An arginine on a helix of the target, an acylphosphatase from Planctomycetota, marked the site examined here. In the starting antibody Fv, the light chain gathered around this arginine, while the heavy chain covered the residues just after it and a nearby proline and its acidic neighbours. Every structure and every gain or loss of binding described below was computed, and none was measured.

Target sequence: MFAVQVRYYGRVQGVGFRATARDTARGFKLGGWVRNEPDGTVLLHAQGPESEVEAFLADLHERMSRFITREERTSVAASDKFSSRFEILR

Starting Fv: VH: QVQLQQSGPELVKPGASVKMSCKASGYTFKKYAMGWVKQRTGQGLEWIGEIYPGDGITYYNEKFKDKATLTADKSSNTAYMQLSSLTSEDSAVYFCARRDYGEHNRMGYWGQGTTVTVSS VL: DIELTQSPASLSASVGETVTITCRASGNINKLLAWYQQKQGKSPQLLVYKASKLADGVPSRFSGSGSGTQYSLKINSLQPEDFGSYYCQHIDGGSPPTFGGGTKLEIK

The predicted pose of the binder on its target:
């Protein structure tokens, strides 16, 4: 199972980023989560077929590009807890 | 230009198995799921399942999970479907179709269909 | 699983008429709905995706609309080449893709 985490920098909190990520994820065969971080960044976890995850990240970037100044992407282990759902976490 | 070329028609006996192919060209095969759809004569469309050629991950309609087996060969850009324990209910045209994703979630490119006829 | 109810099952219309085909979902599908045309003996061809976006090369006389559970395909100024069957389809990440039962459009 392909899995990545992405940290988004910029004006990414308070702009509907998490809601947009959840809504965007609805059209993809993937699971994961998104949350605001205390340092002002947004952290996102996505997992599923690699083509689905890559397409989701590209779509989300296009939708939110005006707010993002930098992204950092890390390969991570897949999680059983979020294998089929994409949720906003606190 | 995206093309999906399916194998020719099959005439088979009840209880046998058949394996059909869908050869893809004009795009990066591993980047898209390949779906399969059944249509009996004069009937509607039924989704059978899909395969992600990059990972080998498959998803099946529950109705077809014990009937169909989906595989893919990345080196030849070809997806396969095997149907087992054939009955007259399996006589149909079977289409492969590439599944796009996200905002463009649709089946935008279809093969020409493979006709399977199960006769006693 | 989402169930799609397509209506009418068949209809006849004359060249030049405007027709509307409907597709009702058993739950909210958030505009994740496509429309396909299938001419006799051919494979389906995409007309509309995301409820209202026309696929490349599709004439502007075709239009899709809807939200929530109610969706429509409209064909303005019907042409002879428009006869055939029409299917709606829901695809999202959480549910198996499903097709509506189809609408056969016959030209009078």
């Amino acid at each position: 199972m392909f899995a990545v985490q992405v940290r988004y920098y910029g004006r990414v909190q308070g702009v509907g980023f998490r809601a947009t990520a959840r809504d965007t994820a609805r059209g993809f065969k993937l699971g994961g989560w998104v949350r605001n971080e205390p340092d002002g960044t947004v952290l996102l976890h996505a997992q599923g077929p690699e083509s689905e995850v890559e397409a989701f990240l590209a779509d989300l970037h296009e939708r939110m590009s005006r707010f993002i100044t930098r992204e950092e992407r890390t390969s991570v282990a897949a999680s059983d807890k979020f294998s089929s759902r994409f949720e906003i976490l606190r | 230009q995206v093309q999906l070329q399916q194998s020719g028609p099959e005439l088979v006996k009840p209880g046998a198995s058949v394996k059909m192919s869908c050869k893809a060209s004009g795009y990066t095969f591993k980047k898209y799921a390949m779906g399969w759809v059944k249509q009996r004569t004069g009937q509607g469309l039924e989704w059978i399942g899909e395969i992600y050629p990059g990972d080998g991950i498959t998803y099946y309609n529950e109705k077809f999970k014990d009937k169909a087996t989906l595989t893919a060969d990345k080196s030849s850009n070809t997806a396969y479907m095997q149907l087992s324990s054939l009955t007259s209910e399996d006589s149909a045209v079977y289409f492969c179709a590439r599944r796009d994703y996200g905002e463009h979630n649709r089946m935008g490119y279809w093969g020409q269909g493979t006709t399977v006829t199960v006769s006693s | 699983d989402i169930e799609l109810t397509q209506s009418p099952a068949s209809l006849s219309a004359s060249v030049g008429e405007t027709v509307t085909i409907t597709c009702r979902a058993s739950g909210n599908i958030n505009k994740l709905l496509a429309w396909y045309q299938q001419k006799q003996g051919k494979s389906p061809q995409l007309l509309v995706y995301k409820a209202s976006k026309l696929a490349d090369g599709v004439p502007s006389r075709f239009s899709g609309s809807g939200s929530g559970t109610q969706y429509s395909l409209k064909i303005n100024s019907l042409q002879p080449e428009d006869f055939g069957s029409y299917y709606c389809q829901h695809i999202d990440g959480g549910s198996p893709p499903t097709f509506g039962g189809g609408t056969k459009l016959e030209i009078k």

Residues were numbered sequentially along each chain, without an antibody numbering scheme, making the target arginine R26. Each design was built on and compared with the baseline, the best design up to that point.

## Design 1: heavy-chain position 30

K to Y at heavy-chain position 30 left the ranking essentially unchanged. Both side chains only grazed target S51, so this CDR-H1 position probably lay too far out to matter much. The lysine was retained.

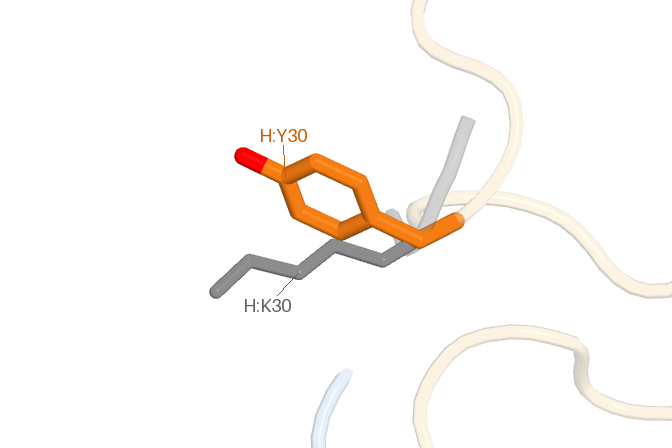
K to Y at heavy-chain position 30, with the old side chain gray and the new one orange; target residues, blue in close-ups, were too distant to draw here. In every panel, a dashed line is a polar contact in that particular model; the text follows the consensus of the predictions, so the two can differ.

## Design 2: light-chain position 30

With N to E at light-chain position 30, computed binding fell sharply. The CDR-L1 asparagine had rested against target R26. Glutamate might have been expected to pair with that arginine, but the complex could no longer be modelled reliably, and the contacts did not explain why. The baseline stood.

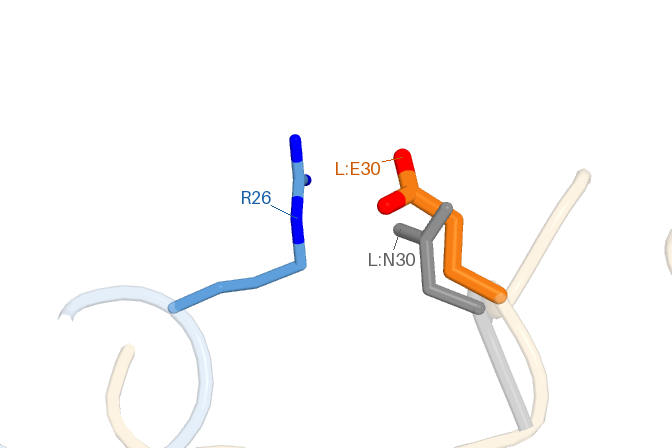
N to E at light-chain position 30 beside target R26, superimposed on the baseline pose.

## Design 3: light-chain positions 32 and 93

A design combining L to T at light-chain position 32 with G to N at light-chain position 93 ranked far lower and was discarded. L32 in CDR-L1 had lain against target R26, and G93 in CDR-L3 had formed a main-chain hydrogen bond with it. No dependable arrangement emerged afterwards. Lost nonpolar surface or a disturbed backbone could have been responsible, but the substitutions were not separated.

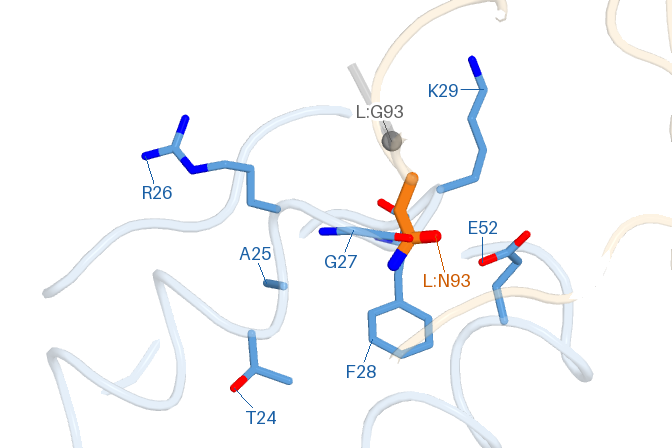
G to N at light-chain position 93, superimposed on the baseline pose, with target T24 to K29 and E52.

## Design 4: light-chain position 93

G to E at light-chain position 93 was expected to give a much weaker binder. Where glycine had bonded to the backbone of target R26, the variant had no clear placement. Such a close approach of two main chains plausibly left little room for a side chain, and glycine stayed.

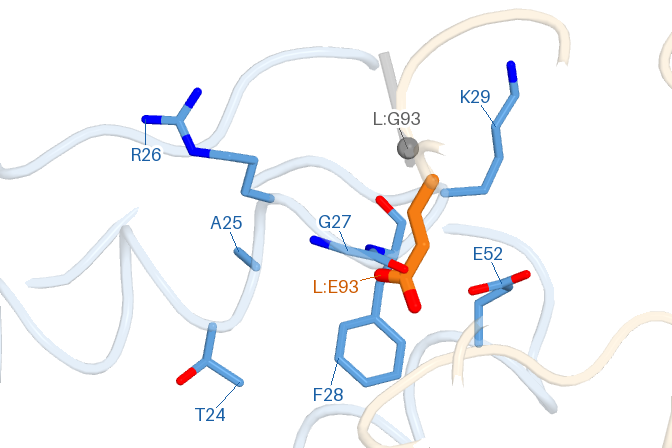
G to E at light-chain position 93, overlaid on the baseline pose, with target T24 to K29 and E52.

## Design 5: heavy-chain position 103

After E to D at heavy-chain position 103, computed binding held about level. The CDR-H3 glutamate had formed a salt bridge with target R63, whereas aspartate, one methylene shorter, made no consistent contact. The bridge therefore seemed to contribute little. The substitution was not adopted.

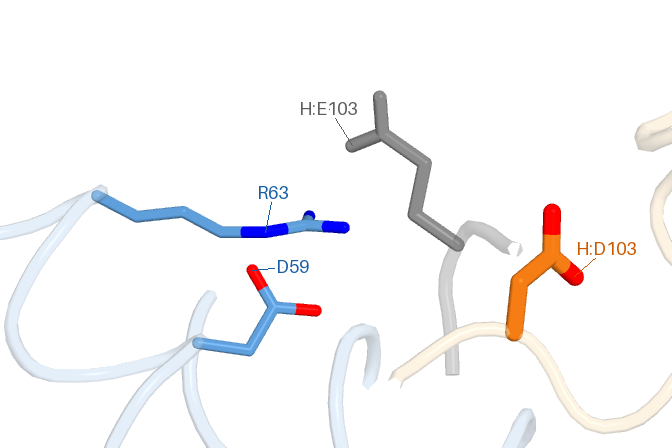
E to D at heavy-chain position 103, with target D59 and R63.

## Design 6: light-chain position 50

K to L at light-chain position 50 ranked far below the baseline and was dropped. This CDR-L2 lysine had sat near target R63, another positive charge, yet removing the apparent repulsion left the docking uncertain. The contacts offered no explanation.

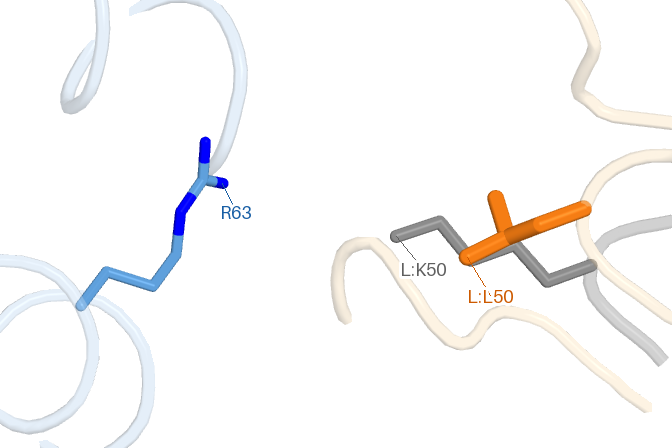
K to L at light-chain position 50, with target R63.

## Design 7: heavy-chain position 52

Substituting Y to L at heavy-chain position 52 sent computed binding steeply down. The CDR-H2 tyrosine had pressed against target P49 and E52 and hydrogen-bonded to the latter, while leucine yielded no trustworthy complex. Aromatic rings sit well against proline, and leucine presumably could replace neither the flat face nor the hydroxyl. Tyrosine was kept.

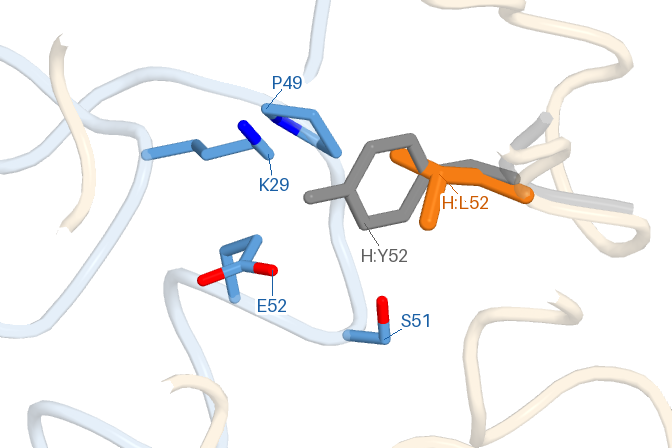
Y to L at heavy-chain position 52, with target K29, P49, S51 and E52.

## Design 8: light-chain positions 30 and 92

Together, N to F at light-chain position 30 and D to M at light-chain position 92 ranked higher. F30 lay against target R26 as asparagine had, and M92 in CDR-L3 only brushed it, like the aspartate before. Elsewhere, heavy-chain G102 lost its main-chain hydrogen bond to target G27.

Arginine offers a hydrocarbon stem and a flat guanidinium group, so less polar neighbours may have suited it, although neither substitution could be credited alone. Both entered the baseline.

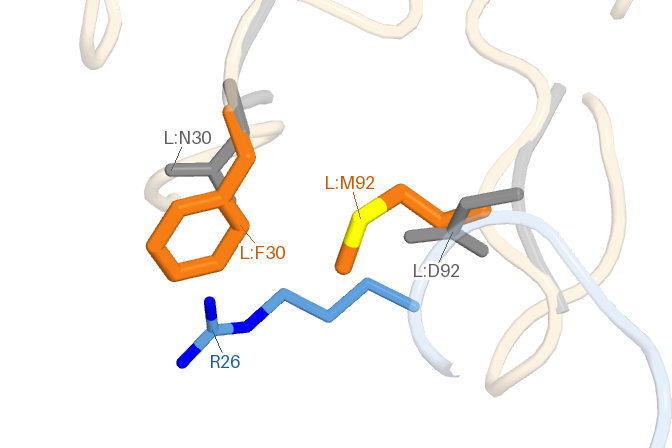
N to F at light-chain position 30 and D to M at light-chain position 92, with target R26.

## Design 9: heavy-chain position 105

N to D at heavy-chain position 105 produced a far weaker predicted binder. The CDR-H3 asparagine had hydrogen-bonded to the backbone of target G27, and the variant could not be placed with confidence. Aspartate has a similar shape but is charged and lacks the amide donor, which would suit a backbone carbonyl poorly. Asparagine remained.

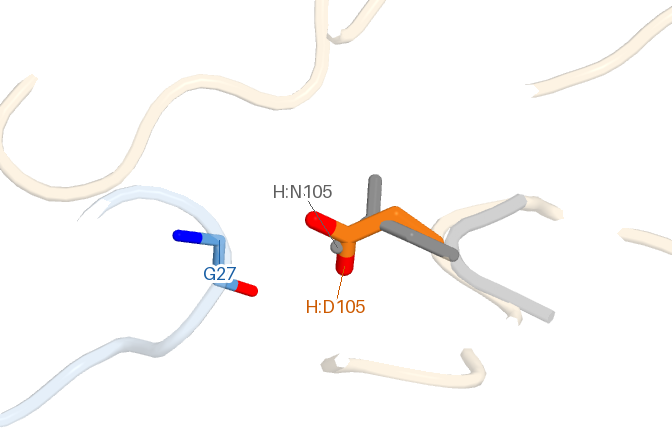
N to D at heavy-chain position 105 near target G27, superimposed on the baseline pose.

## Design 10: heavy-chain position 55

The design carrying D to I at heavy-chain position 55 ranked much lower and was set aside. In CDR-H2, aspartate had touched target P49 and hydrogen-bonded to the backbone of E50, whereas isoleucine gave no settled binding mode. That bond may have mattered more than any extra nonpolar surface beside the proline.

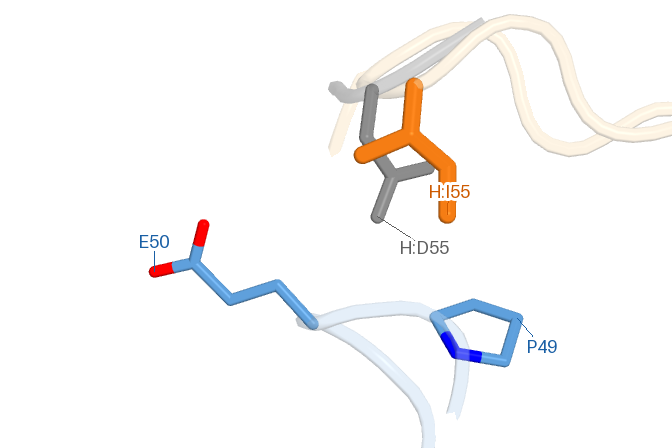
D to I at heavy-chain position 55, with target P49 and E50.

## Design 11: light-chain position 93

G to E at light-chain position 93, now in the presence of light-chain F30 and M92, lowered computed binding greatly. As in design 4, a model with a main-chain bond to target R26 gave way to an unreliable one. The repetition supported a need for glycine's small size or flexibility, and the baseline was unchanged.

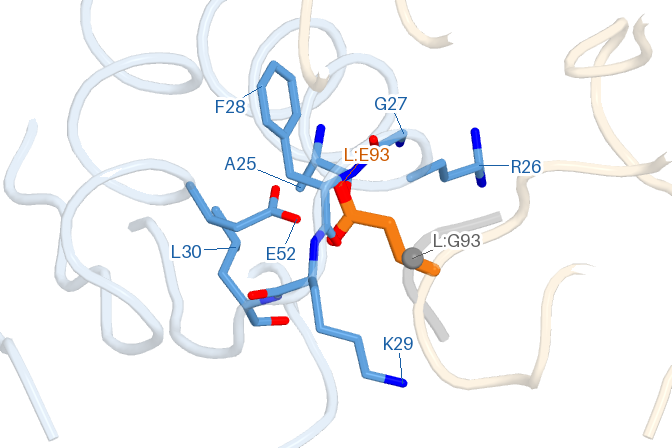
G to E at light-chain position 93, overlaid on the baseline pose, with target A25 to L30 and E52.

## Design 12: light-chain position 32

With L to F at light-chain position 32, the Fv was expected to be a stronger binder. Leucine had contacted target R26 alone, but phenylalanine also covered G27, whose lack of a side chain probably let the ring approach closely. In the heavy chain, G102 regained its bond to target G27, Y52 reached target K29, and I57 reached target M1. The substitution was carried forward.

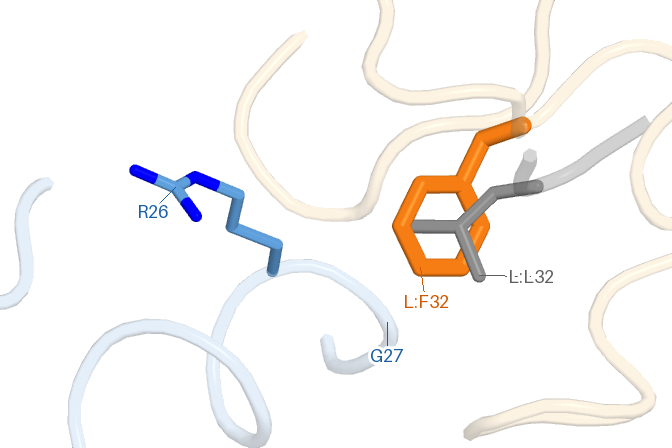
L to F at light-chain position 32, with target R26 and G27.

## Design 13: heavy-chain position 102

G to T at heavy-chain position 102 ranked far lower. Glycine had bonded backbone to backbone with target G27, while threonine held no lasting contact. Heavy-chain Y52 also parted from target K29, and heavy-chain E103 lost its salt bridge to target R63. A branched side chain likely distorted this part of CDR-H3, and glycine was retained.

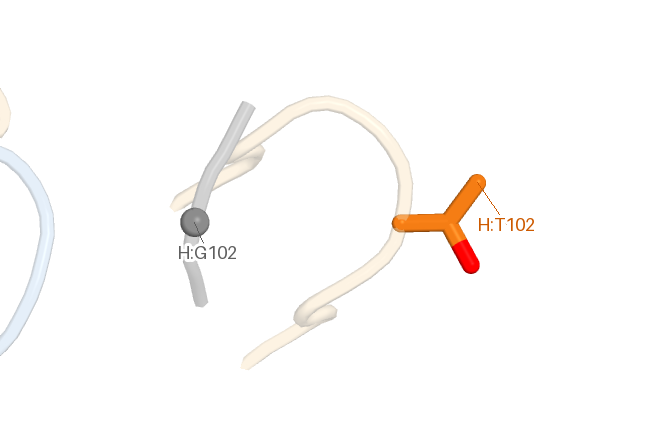
G to T at heavy-chain position 102, with the baseline binder overlaid on the new pose and no target residue near enough to draw.

## Design 14: light-chain position 32

Following F to W at light-chain position 32, computed binding went down. Tryptophan still covered target R26 and G27, but the salt bridge from heavy-chain R99 to target E52 disappeared. The larger ring may have shifted the fit across the interface. Phenylalanine stayed in the baseline.

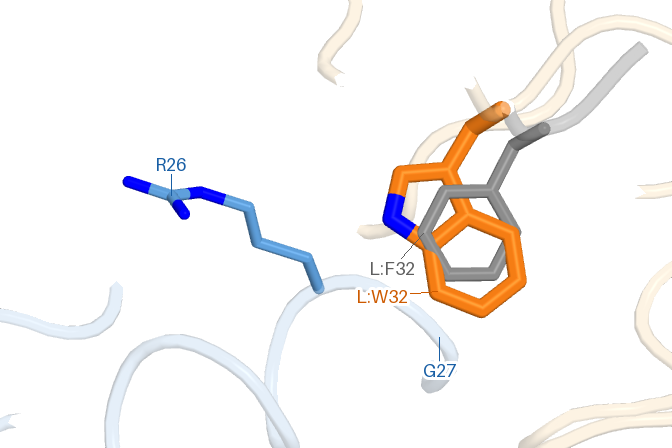
F to W at light-chain position 32, with target R26 and G27.

## Design 15: heavy-chain position 105 and light-chain position 32

Pairing N to K at heavy-chain position 105 with F to M at light-chain position 32 gave a lower-ranking design. Lysine lay against target G27 and F28 in place of asparagine's hydrogen bond, and methionine touched G27 but no longer R26. The heavy-chain contacts gained in design 12 vanished, although heavy-chain Y101 picked up target S51. Either substitution might have caused the decline, and neither was kept.

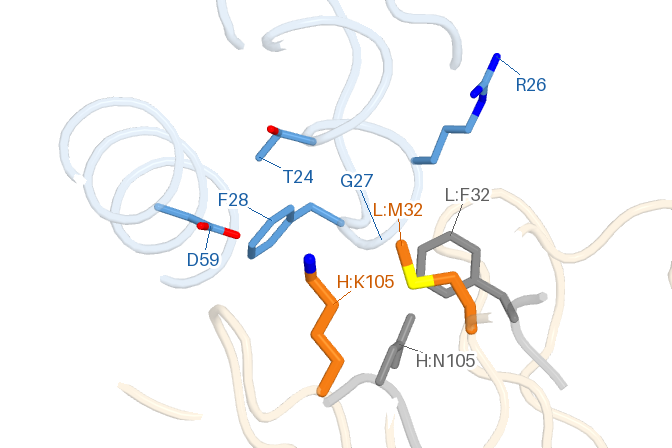
N to K at heavy-chain position 105 and F to M at light-chain position 32, with target T24, R26, G27, F28 and D59.

## Design 16: heavy-chain position 101

Y to P at heavy-chain position 101 raised computed binding. Tyrosine had leaned on target F28 and A55, whereas proline met F28 and E52. Heavy-chain Y52 lost its hydrogen bond to target E52, suggesting that this bond was dispensable. Proline may have fitted more compactly or stiffened CDR-H3 beside G102, and it joined the baseline.

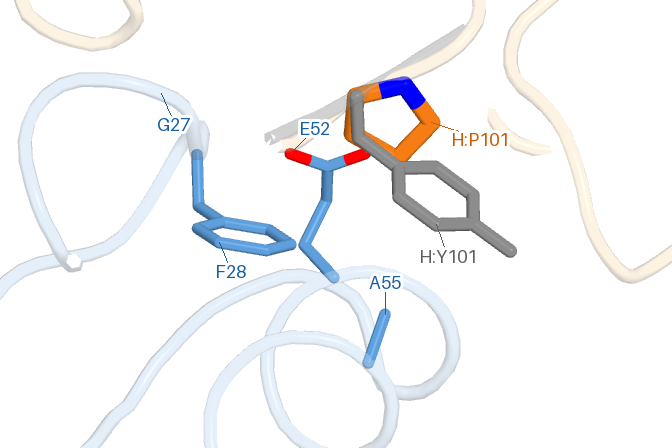
Y to P at heavy-chain position 101, with target G27, F28, E52 and A55.

## The resulting interface

Design 16 was the best overall and ranked far above the starting Fv. It carried light-chain F30, F32 and M92 together with heavy-chain P101, and its interface was predicted with confidence.

Final Fv: VH: QVQLQQSGPELVKPGASVKMSCKASGYTFKKYAMGWVKQRTGQGLEWIGEIYPGDGITYYNEKFKDKATLTADKSSNTAYMQLSSLTSEDSAVYFCARRDPGEHNRMGYWGQGTTVTVSS VL: DIELTQSPASLSASVGETVTITCRASGNIFKFLAWYQQKQGKSPQLLVYKASKLADGVPSRFSGSGSGTQYSLKINSLQPEDFGSYYCQHIMGGSPPTFGGGTKLEIK

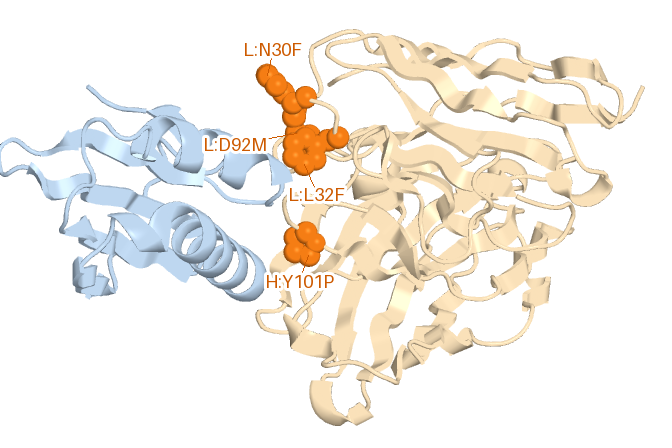
The final complex, with the target pale blue, the binder pale orange and the side chains that differed from the start as orange spheres.

Around target R26, the predictions favored aromatic and nonpolar packing: light-chain F30 and M92, tested only as a pair, and F32, which outranked both leucine and tryptophan. They also favored hydrogen bonds to the backbone of target R26 and G27, made by glycines at light-chain position 93 and heavy-chain position 102 and by asparagine at heavy-chain position 105.

Across the rest of the site, the preferred heavy chain placed a compact P101 against target F28, an aromatic Y52 against P49, and a polar D55 at the backbone of E50. Heavy-chain I57 and Y59 added packing and R99 supplied a salt bridge to target E52, although none of these was varied.

The predictions argued against adding side chains at the two glycines or giving up the hydrogen bonds of heavy-chain D55 and N105. They also argued against choosing by charge alone, since placing glutamate at light-chain position 30 beside target R26 and replacing light-chain K50 with leucine near target R63 both sharply reduced computed binding.